# Editing a nanobody against the C-terminal domain of Spo0A

The target, the C-terminal domain of sporulation initiation factor Spo0A from Bacillota: MIGLKKRDMKTILKAGAKARGLSLSEFRAEIQENIDNAVNSQDPAVQERFKKYFGNRIPTPEEYIYTITKKTKF

The starting binder, a 120-residue nanobody: QVQLVESGGGMVQPGGSLRLSCAASGFPFLFYTMSWVRRAPGKGPEWVSVISAFLGTTSYADSVEGRFTISRDNAKNTLYLQMNSLKPEDTALYYCARTERRGGQRIDYWGQGTQVTVSS

Predicted complex (target, then binder):
Amino acid sequence: MIGLKKRDMKTILKAGAKARGLSLSEFRAEIQENIDNAVNSQDPAVQERFKKYFGNRIPTPEEYIYTITKKTKF
Amino acid sequence: QVQLVESGGGMVQPGGSLRLSCAASGFPFLFYTMSWVRRAPGKGPEWVSVISAFLGTTSYADSVEGRFTISRDNAKNTLYLQMNSLKPEDTALYYCARTERRGGQRIDYWGQGTQVTVSS
Repeated sequence: MIGLKKRDMKTILKAGAKARGLSLSEFRAEIQENIDNAVNSQDPAVQERFKKYFGNRIPTPEEYIYTITKKTKF
Repeated sequence: QVQLVESGGGMVQPGGSLRLSCAASGFPFLFYTMSWVRRAPGKGPEWVSVISAFLGTTSYADSVEGRFTISRDNAKNTLYLQMNSLKPEDTALYYCARTERRGGQRIDYWGQGTQVTVSS
């Protein structure tokens, strides 16, 4: 596991919490809820998008926000 | 500051379709859960649909499920509502809304709304 990627992931999570006006723990919990809803979704489009980013693996909140943020920027 | 600008409303016959758009600016759109809310004549606001931040898991009011599709384009900071099989009871002013945290249930900003009228 690369320590620099883990540090970047935590930095992005912290920046997201600040942008949302939430504590880190509140924002992290919101991200976890988003992950759980996507994993349990019956919507094929949601499942396809989730699999595109994460395959069959369930990300941590840090991995989730990092991956989506990096792949959304153009 | 925070701006939400809806468009795409109009008059349509029953069974018709419309696509609403909401241009968002002044905040990091990717990080926010977004919703559509409507207000029919003489009624209070009715929650129509919500799409979560990031990947965009969706939920719909029973009255519109199967007919409406919410989506978001995070690169363009735009929220959409595709409305199919429209009925007269869908007549309302439709608002784009930004939700506060905790599952997207509390709205902190609304647009001005776009009118949808379904009538023969």

The site is mostly helical. The binder's CDR1 loop lies against target G16, A19 and R20, while CDR2 meets a hydrophobic patch around target F50, Y53, Y64, I65 and I68, bordered by R49. Numbering is sequential along each chain and follows no antibody scheme.

Every structure and outcome here is computed, and none is measured. Each round edits the parent sequence, meaning the best binder so far. Edited residues always belong to the binder, and the residues they contact belong to the target.

## Round 1

Does F54Y/T57V/R101G leave binding unchanged? In CDR2, F54 contacts F27, I31, Y64, I65 and I68, and T57 contacts N37, A38 and V46. In CDR3, R101 grazes R20 and E30.

Result: No, predicted binding goes down, so the parent sequence stays. Y54 adds N34, while V57 keeps only V46. Burying tyrosine's hydroxyl may be costly, but the three effects cannot be separated.

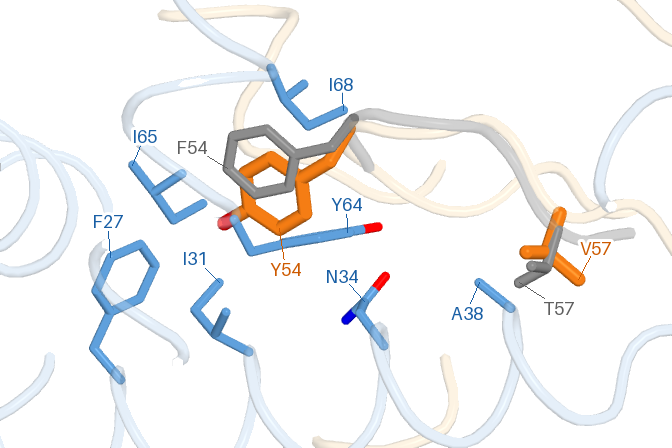
F54Y and T57V near target F27, N34, A38 and Y64, with old side chains gray, new ones orange and target residues blue. Throughout, dashed lines are the polar contacts of just the one model drawn; the text counts only contacts that most of the models share.

## Round 2

Could you tell me whether Y32F/T58S loses or gains affinity? Y32 in CDR1 hydrogen-bonds to the A19 backbone and rests on R20, while T58 in CDR2 brushes D43.

Result: It gains predicted affinity and becomes the parent sequence. F32 lies against both A19 and R20, and S58 makes no lasting contact. Nonpolar packing may serve position 32 at least as well as the hydrogen bond.

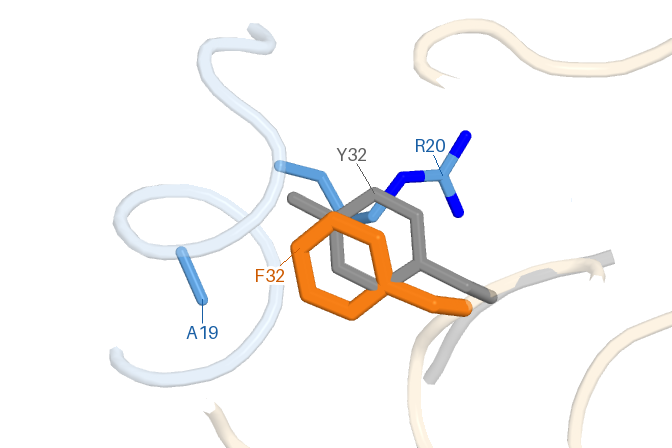
Y32F beside target A19 and R20.

## Round 3

L30I/F54L: keep or toss, binding-wise? L30 in CDR1 touches T69, and F54 sits in the hydrophobic patch.

Result: Either. Predicted binding is about the same, and the parent sequence stays. I30 adds T72, while L54 keeps Y64, I65 and I68 but gives up F27 and I31. Position 54 apparently does not require a ring.

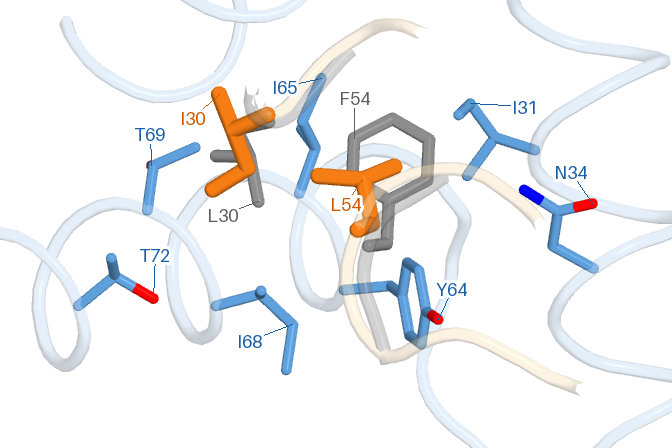
F54L and L30I with target Y64, I65, I68, T69 and T72.

## Round 4

Does P28F/F54M/T57V leave binding unchanged? P28 in CDR1 rests on A19, F54 occupies the patch, and T57 now only skims N37, A38 and V46.

Result: No, predicted binding goes up, and all three edits carry forward. F28 stays on A19, M54 keeps every partner except F27, and V57 settles against the residues threonine skimmed. Flexible methionine may help the loop seat itself. T57V also appears in round 1's weaker variant, so its value may depend on its neighbours.

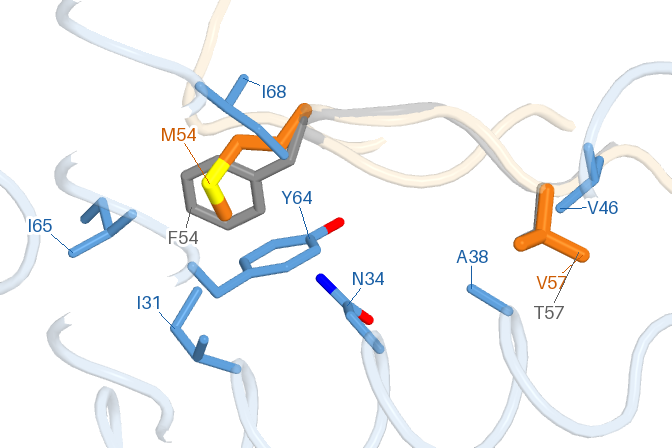
F54M and T57V among target I31, A38, V46, Y64 and I68.

## Round 5

Would you say F28T/S52D loses or gains affinity? F28 contacts A19, and S52 in CDR2 just reaches N34.

Result: It loses much of its predicted affinity and is dropped. T28 moves to F74, D52 contacts N34 and hydrogen-bonds to N37, and binder G56 loses its backbone bond to R49. The new bond probably cannot repay a lost ring and a charge at the interface.

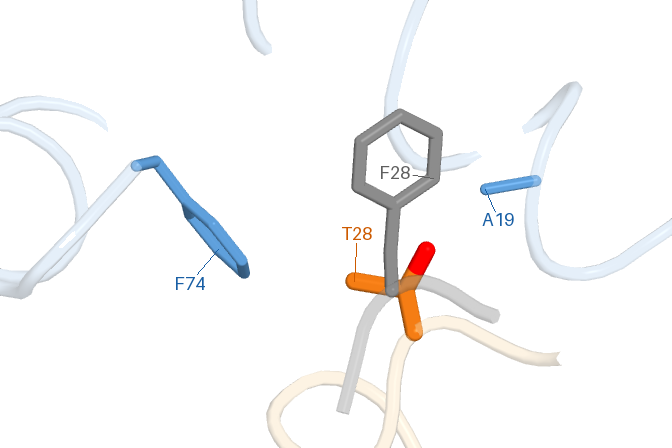
F28T with target A19 and F74.

## Round 6

F32D/L55V: keep or toss? F32 covers A19 and R20. L55 in CDR2 touches R49, F50, Y53, Y64 and I68, with backbone hydrogen bonds to R49 and Y64.

Result: Toss; predicted binding worsens sharply. No reliable bound arrangement emerges, so the new contacts are unknown. Removing hydrophobic surface from both loops is a plausible cause.

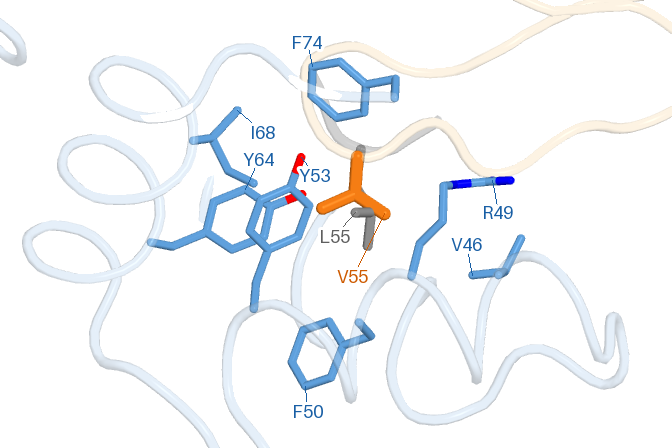
L55V near target R49, F50, Y53, Y64 and I68.

## Round 7

Does F28Y/F31I/R101Q leave binding unchanged? F28 contacts A19, and R101 grazes R20. F31 in CDR1 touches G16, R20 and I65, with a backbone bond to R20.

Result: No, predicted binding goes down, and the edits are dropped. Y28 adds G16, F74 and a hydrogen bond to T69, and I31 trades I65 for F27. Meanwhile, binder M54 leaves target I31 and binder L55 loses its bond to Y64, suggesting that CDR1 gains contacts at CDR2's expense.

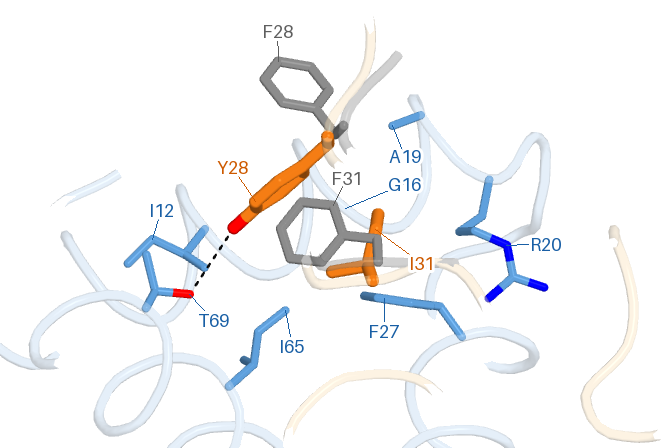
F31I and F28Y beside target G16, A19, R20, F27 and T69.

## Round 8

Can you tell whether S52A/G56Y loses or gains affinity? S52 brushes N34, and G56 in CDR2 makes a backbone bond to R49.

Result: It loses heavily in predicted affinity and is discarded. The binder shifts, Y56 meets I68 and F74 without the R49 bond, and binder M54 loses most of its packing. Tyrosine may be too bulky here.

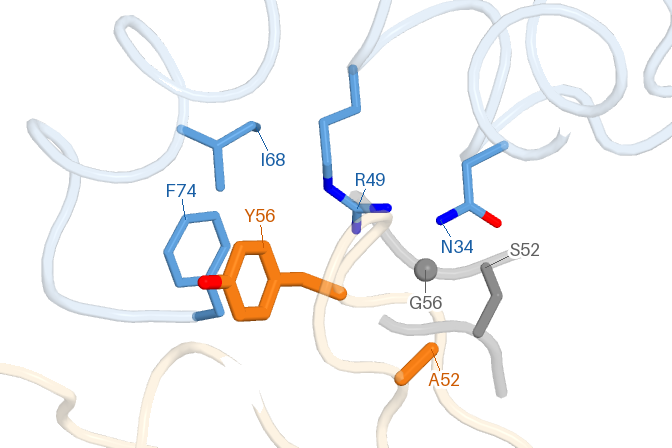
G56Y and S52A with target N34, R49, I68 and F74.

## Round 9

F28T/L55G: keep or toss? F28 rests on A19, while L55 spans the patch around F50, Y53 and Y64.

Result: Toss; predicted binding is far worse, with no trustworthy placement. Glycine removes leucine's side chain and probably loosens the loop, though F28T may contribute too.

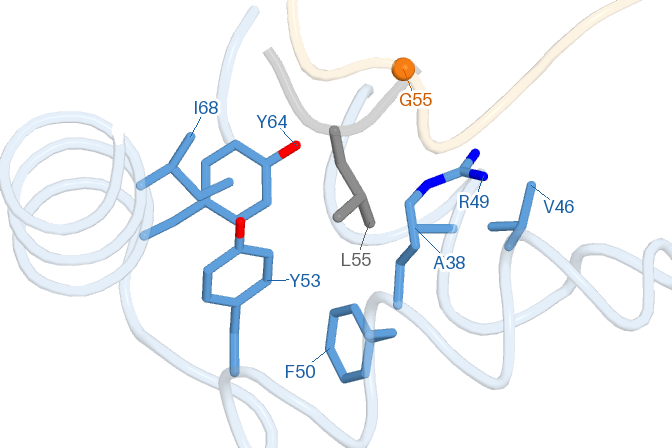
L55G, laid onto the parent's pose, near target R49, F50, Y53 and Y64.

## Round 10

Does M54E/R101N leave binding unchanged? M54 contacts I31, Y64, I65 and I68, and R101 lightly touches R20.

Result: No, predicted binding falls steeply, and the parent sequence stays. The complex cannot be modelled with confidence. Glutamate is close to methionine in length, so the likely problem is stripping water from a charge among nonpolar residues.

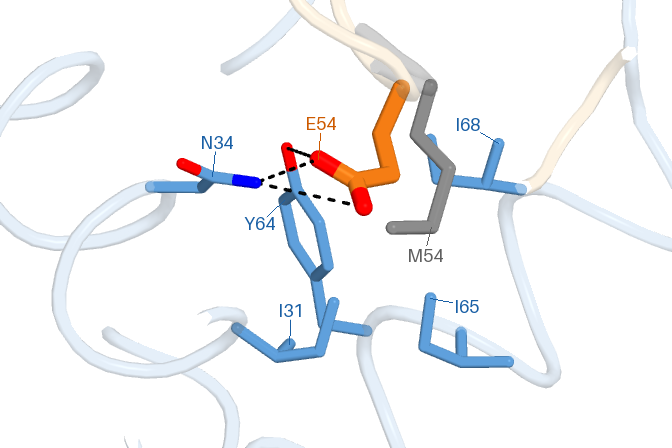
M54E among target I31, Y64, I65 and I68.

## Round 11

Could you say whether M54D/G56N loses or gains affinity? M54 sits in the hydrophobic patch, and G56 bonds to R49.

Result: It loses a great deal of predicted affinity and is dropped. The binding geometry is again uncertain. Aspartate plausibly shares glutamate's problem, but the effect of N56 cannot be separated.

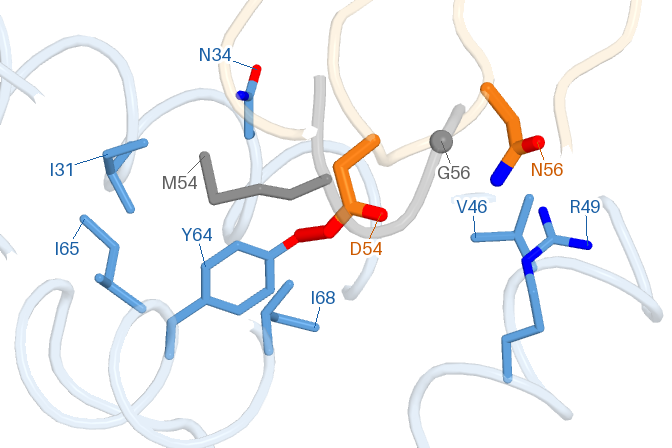
M54D and G56N near target I31, R49, Y64 and I68.

## Round 12

F28D/M54L: keep or toss? F28 contacts A19, and M54 reaches I31, Y64, I65 and I68.

Result: Toss; predicted binding worsens. D28 still meets A19, but L54 keeps only Y64 and I68, and binder L55 loses its bond to Y64. Since leucine is tolerated in round 3, the charge at position 28 may bear part of the cost.

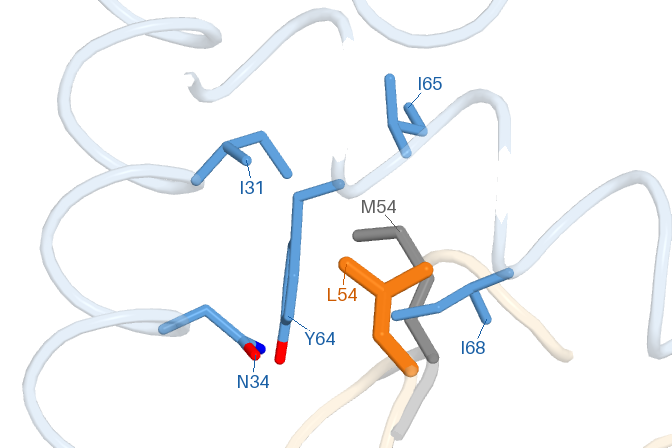
M54L with target I31, Y64, I65 and I68.

## Round 13

Does M54S/L55V leave binding unchanged? Together, M54 and L55 cover I31, R49, F50, Y53, Y64, I65 and I68.

Result: No, predicted binding drops sharply, and the edits are discarded. S54 touches Y64 and I68, while V55 keeps both backbone bonds but packs against Y64 alone. Those bonds seem insufficient without longer hydrophobic side chains.

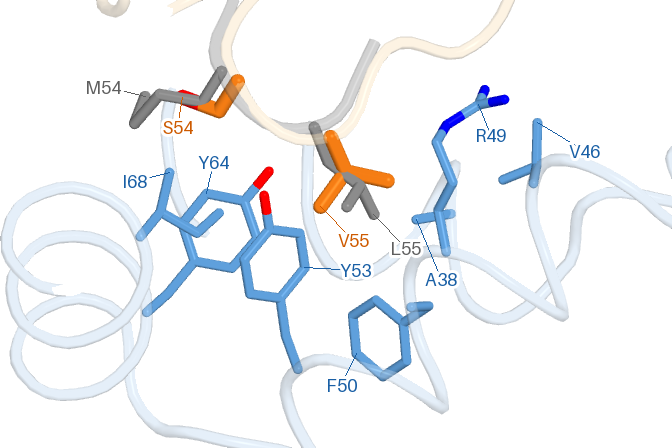
L55V and M54S beside target R49, F50, Y53, Y64 and I68.

## Round 14

Would you expect G56I/V57N to lose or gain affinity? G56 offers only its backbone bond to R49, and V57 touches N37, A38 and V46.

Result: It gains predicted affinity and becomes the parent sequence. I56 keeps the bond and contacts R49, F50, Y53, Y64 and I68, partly taking over from binder L55. N57 hydrogen-bonds to the backbones of N34 and A38, and binder S58 bonds to R49. The pair seems to fill the patch while securing its polar rim.

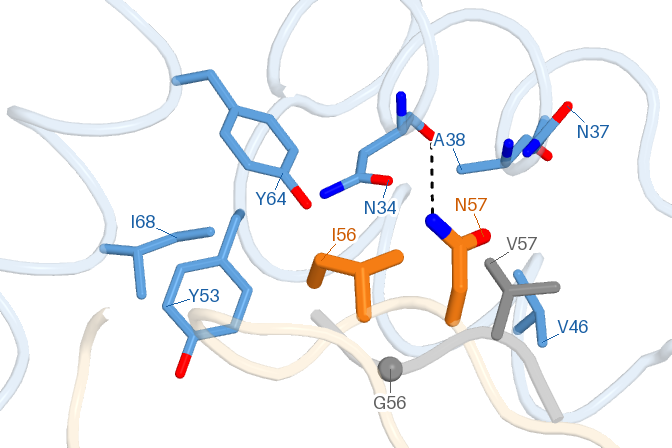
G56I and V57N with target N34, A38, Y53, Y64 and I68.

## Round 15

I56G/N57G: keep or toss? I56 fills the patch beside R49, and N57 bonds to N34 and A38.

Result: Toss; predicted binding worsens greatly. G56 retains the R49 bond, but G57 only skims V46 and R49, and the binder shifts. Earlier parents tolerate G56, so losing both side chains may leave the loop too flexible and poorly anchored.

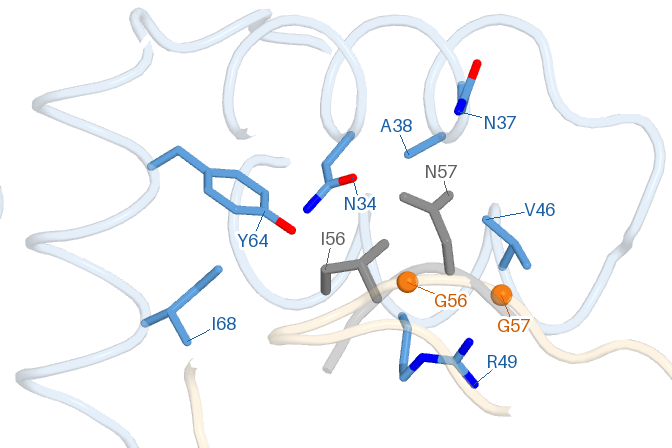
I56G and N57G near target N34, A38, R49 and Y64.

## Round 16

Does I56Y/R101V leave binding unchanged? I56 contacts R49 and the patch. In this parent sequence, R101 rests on E30 and forms a salt bridge with E33.

Result: No, predicted binding plunges, with no dependable pose, and the edits are dropped. Tyrosine may crowd position 56, as suspected in round 8, and valine cannot make the salt bridge.

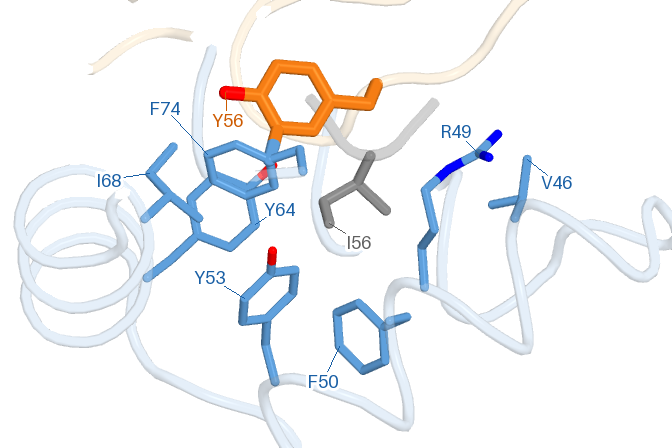
I56Y among target R49, F50, Y53, Y64 and I68.

## Round 17

Could you tell me whether L30I/S58T loses or gains affinity? L30 contacts T69, and S58 hydrogen-bonds to R49.

Result: It gains predicted affinity, and both edits carry forward. I30 only brushes T69, T72 and F74, T58 keeps the bond, and binder L55 picks up I68. These small contact changes do not clearly explain the gain.

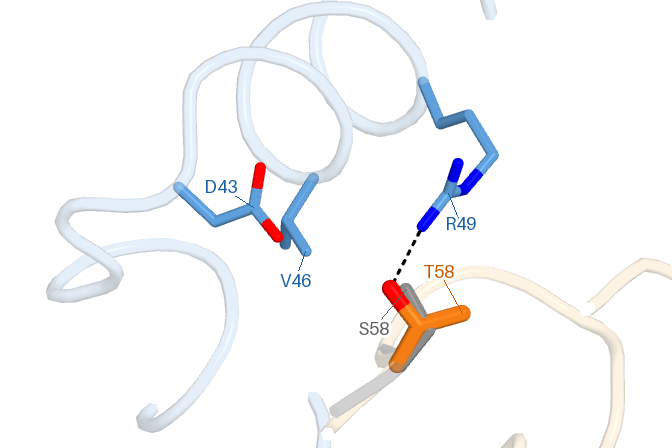
S58T beside target D43, V46 and R49.

## Round 18

F31Y/I56L: keep or toss? F31 lies against A15, G16 and R20, and I56 against R49, F50, Y53, Y64 and I68.

Result: Toss; predicted binding is much worse. Y31 exchanges A15 for A19, F27 and I65, while L56 gains A38 but loses Y53 and I68. Binder F32 also leaves A19. The added hydroxyl or the altered branching may spoil a close fit, despite the new contacts.

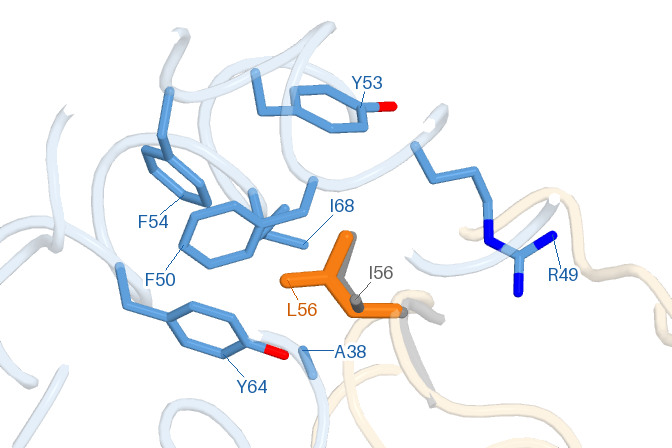
I56L with target A38, R49, F50, Y53, Y64 and I68.

## Round 19

Does N57V/R102P leave binding unchanged? N57 bonds to the backbones of N34 and A38, and R102 in CDR3 grazes R20.

Result: No, predicted binding falls a long way, and the parent sequence stays. No convincing complex appears. Valine cannot make asparagine's side-chain bonds, but an earlier parent carries V57, so proline distorting CDR3 may matter too.

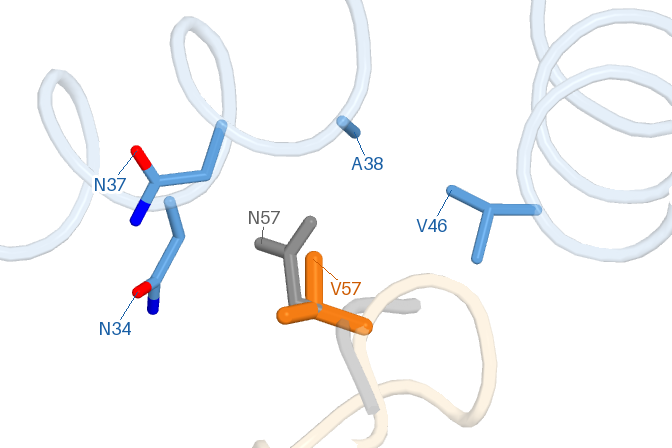
N57V near target N34, N37, A38 and V46.

## The best design

The round 17 design is predicted to bind far better than the start, with a confidently modelled interface. Its net edits are P28F/L30I/Y32F/F54M/G56I/T57N, since position 58 returns to threonine.

Its sequence: QVQLVESGGGMVQPGGSLRLSCAASGFFFIFFTMSWVRRAPGKGPEWVSVISAMLINTSYADSVEGRFTISRDNAKNTLYLQMNSLKPEDTALYYCARTERRGGQRIDYWGQGTQVTVSS

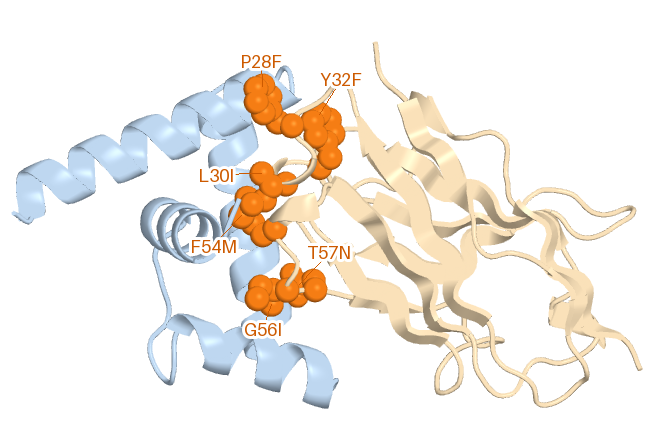
The whole final complex, with the target pale blue, the binder pale orange and side chains that differ from the start as orange spheres.

## What this target wants

The predictions favor a hydrophobic run in CDR2: flexible M54 against target Y64, I65 and I68, L55 against Y53 and I68, and branched I56 across R49, F50, Y53, Y64 and I68. Hydrogen bonds secure the rim. Binder positions 55 and 56 make backbone bonds to target R49, T58 bonds to it too, and N57 holds the backbones of target N34 and A38.

In CDR1, they favor phenylalanines at 28, 31 and 32, covering the target helix from A15 to R20. CDR3 makes little direct contact, although every variant that replaces binder R101 or R102 fares worse.

Edits are always tested in groups, so individual blame is tentative. Still, the predictions argue against acidic residues at binder positions 28, 32, 52 and 54, small side chains at 54 and 55, tyrosine at 56, and paired glycines at 56 and 57. Even conservative swaps at 31 and 56 deserve caution, because fit appears to matter more than extra contacts.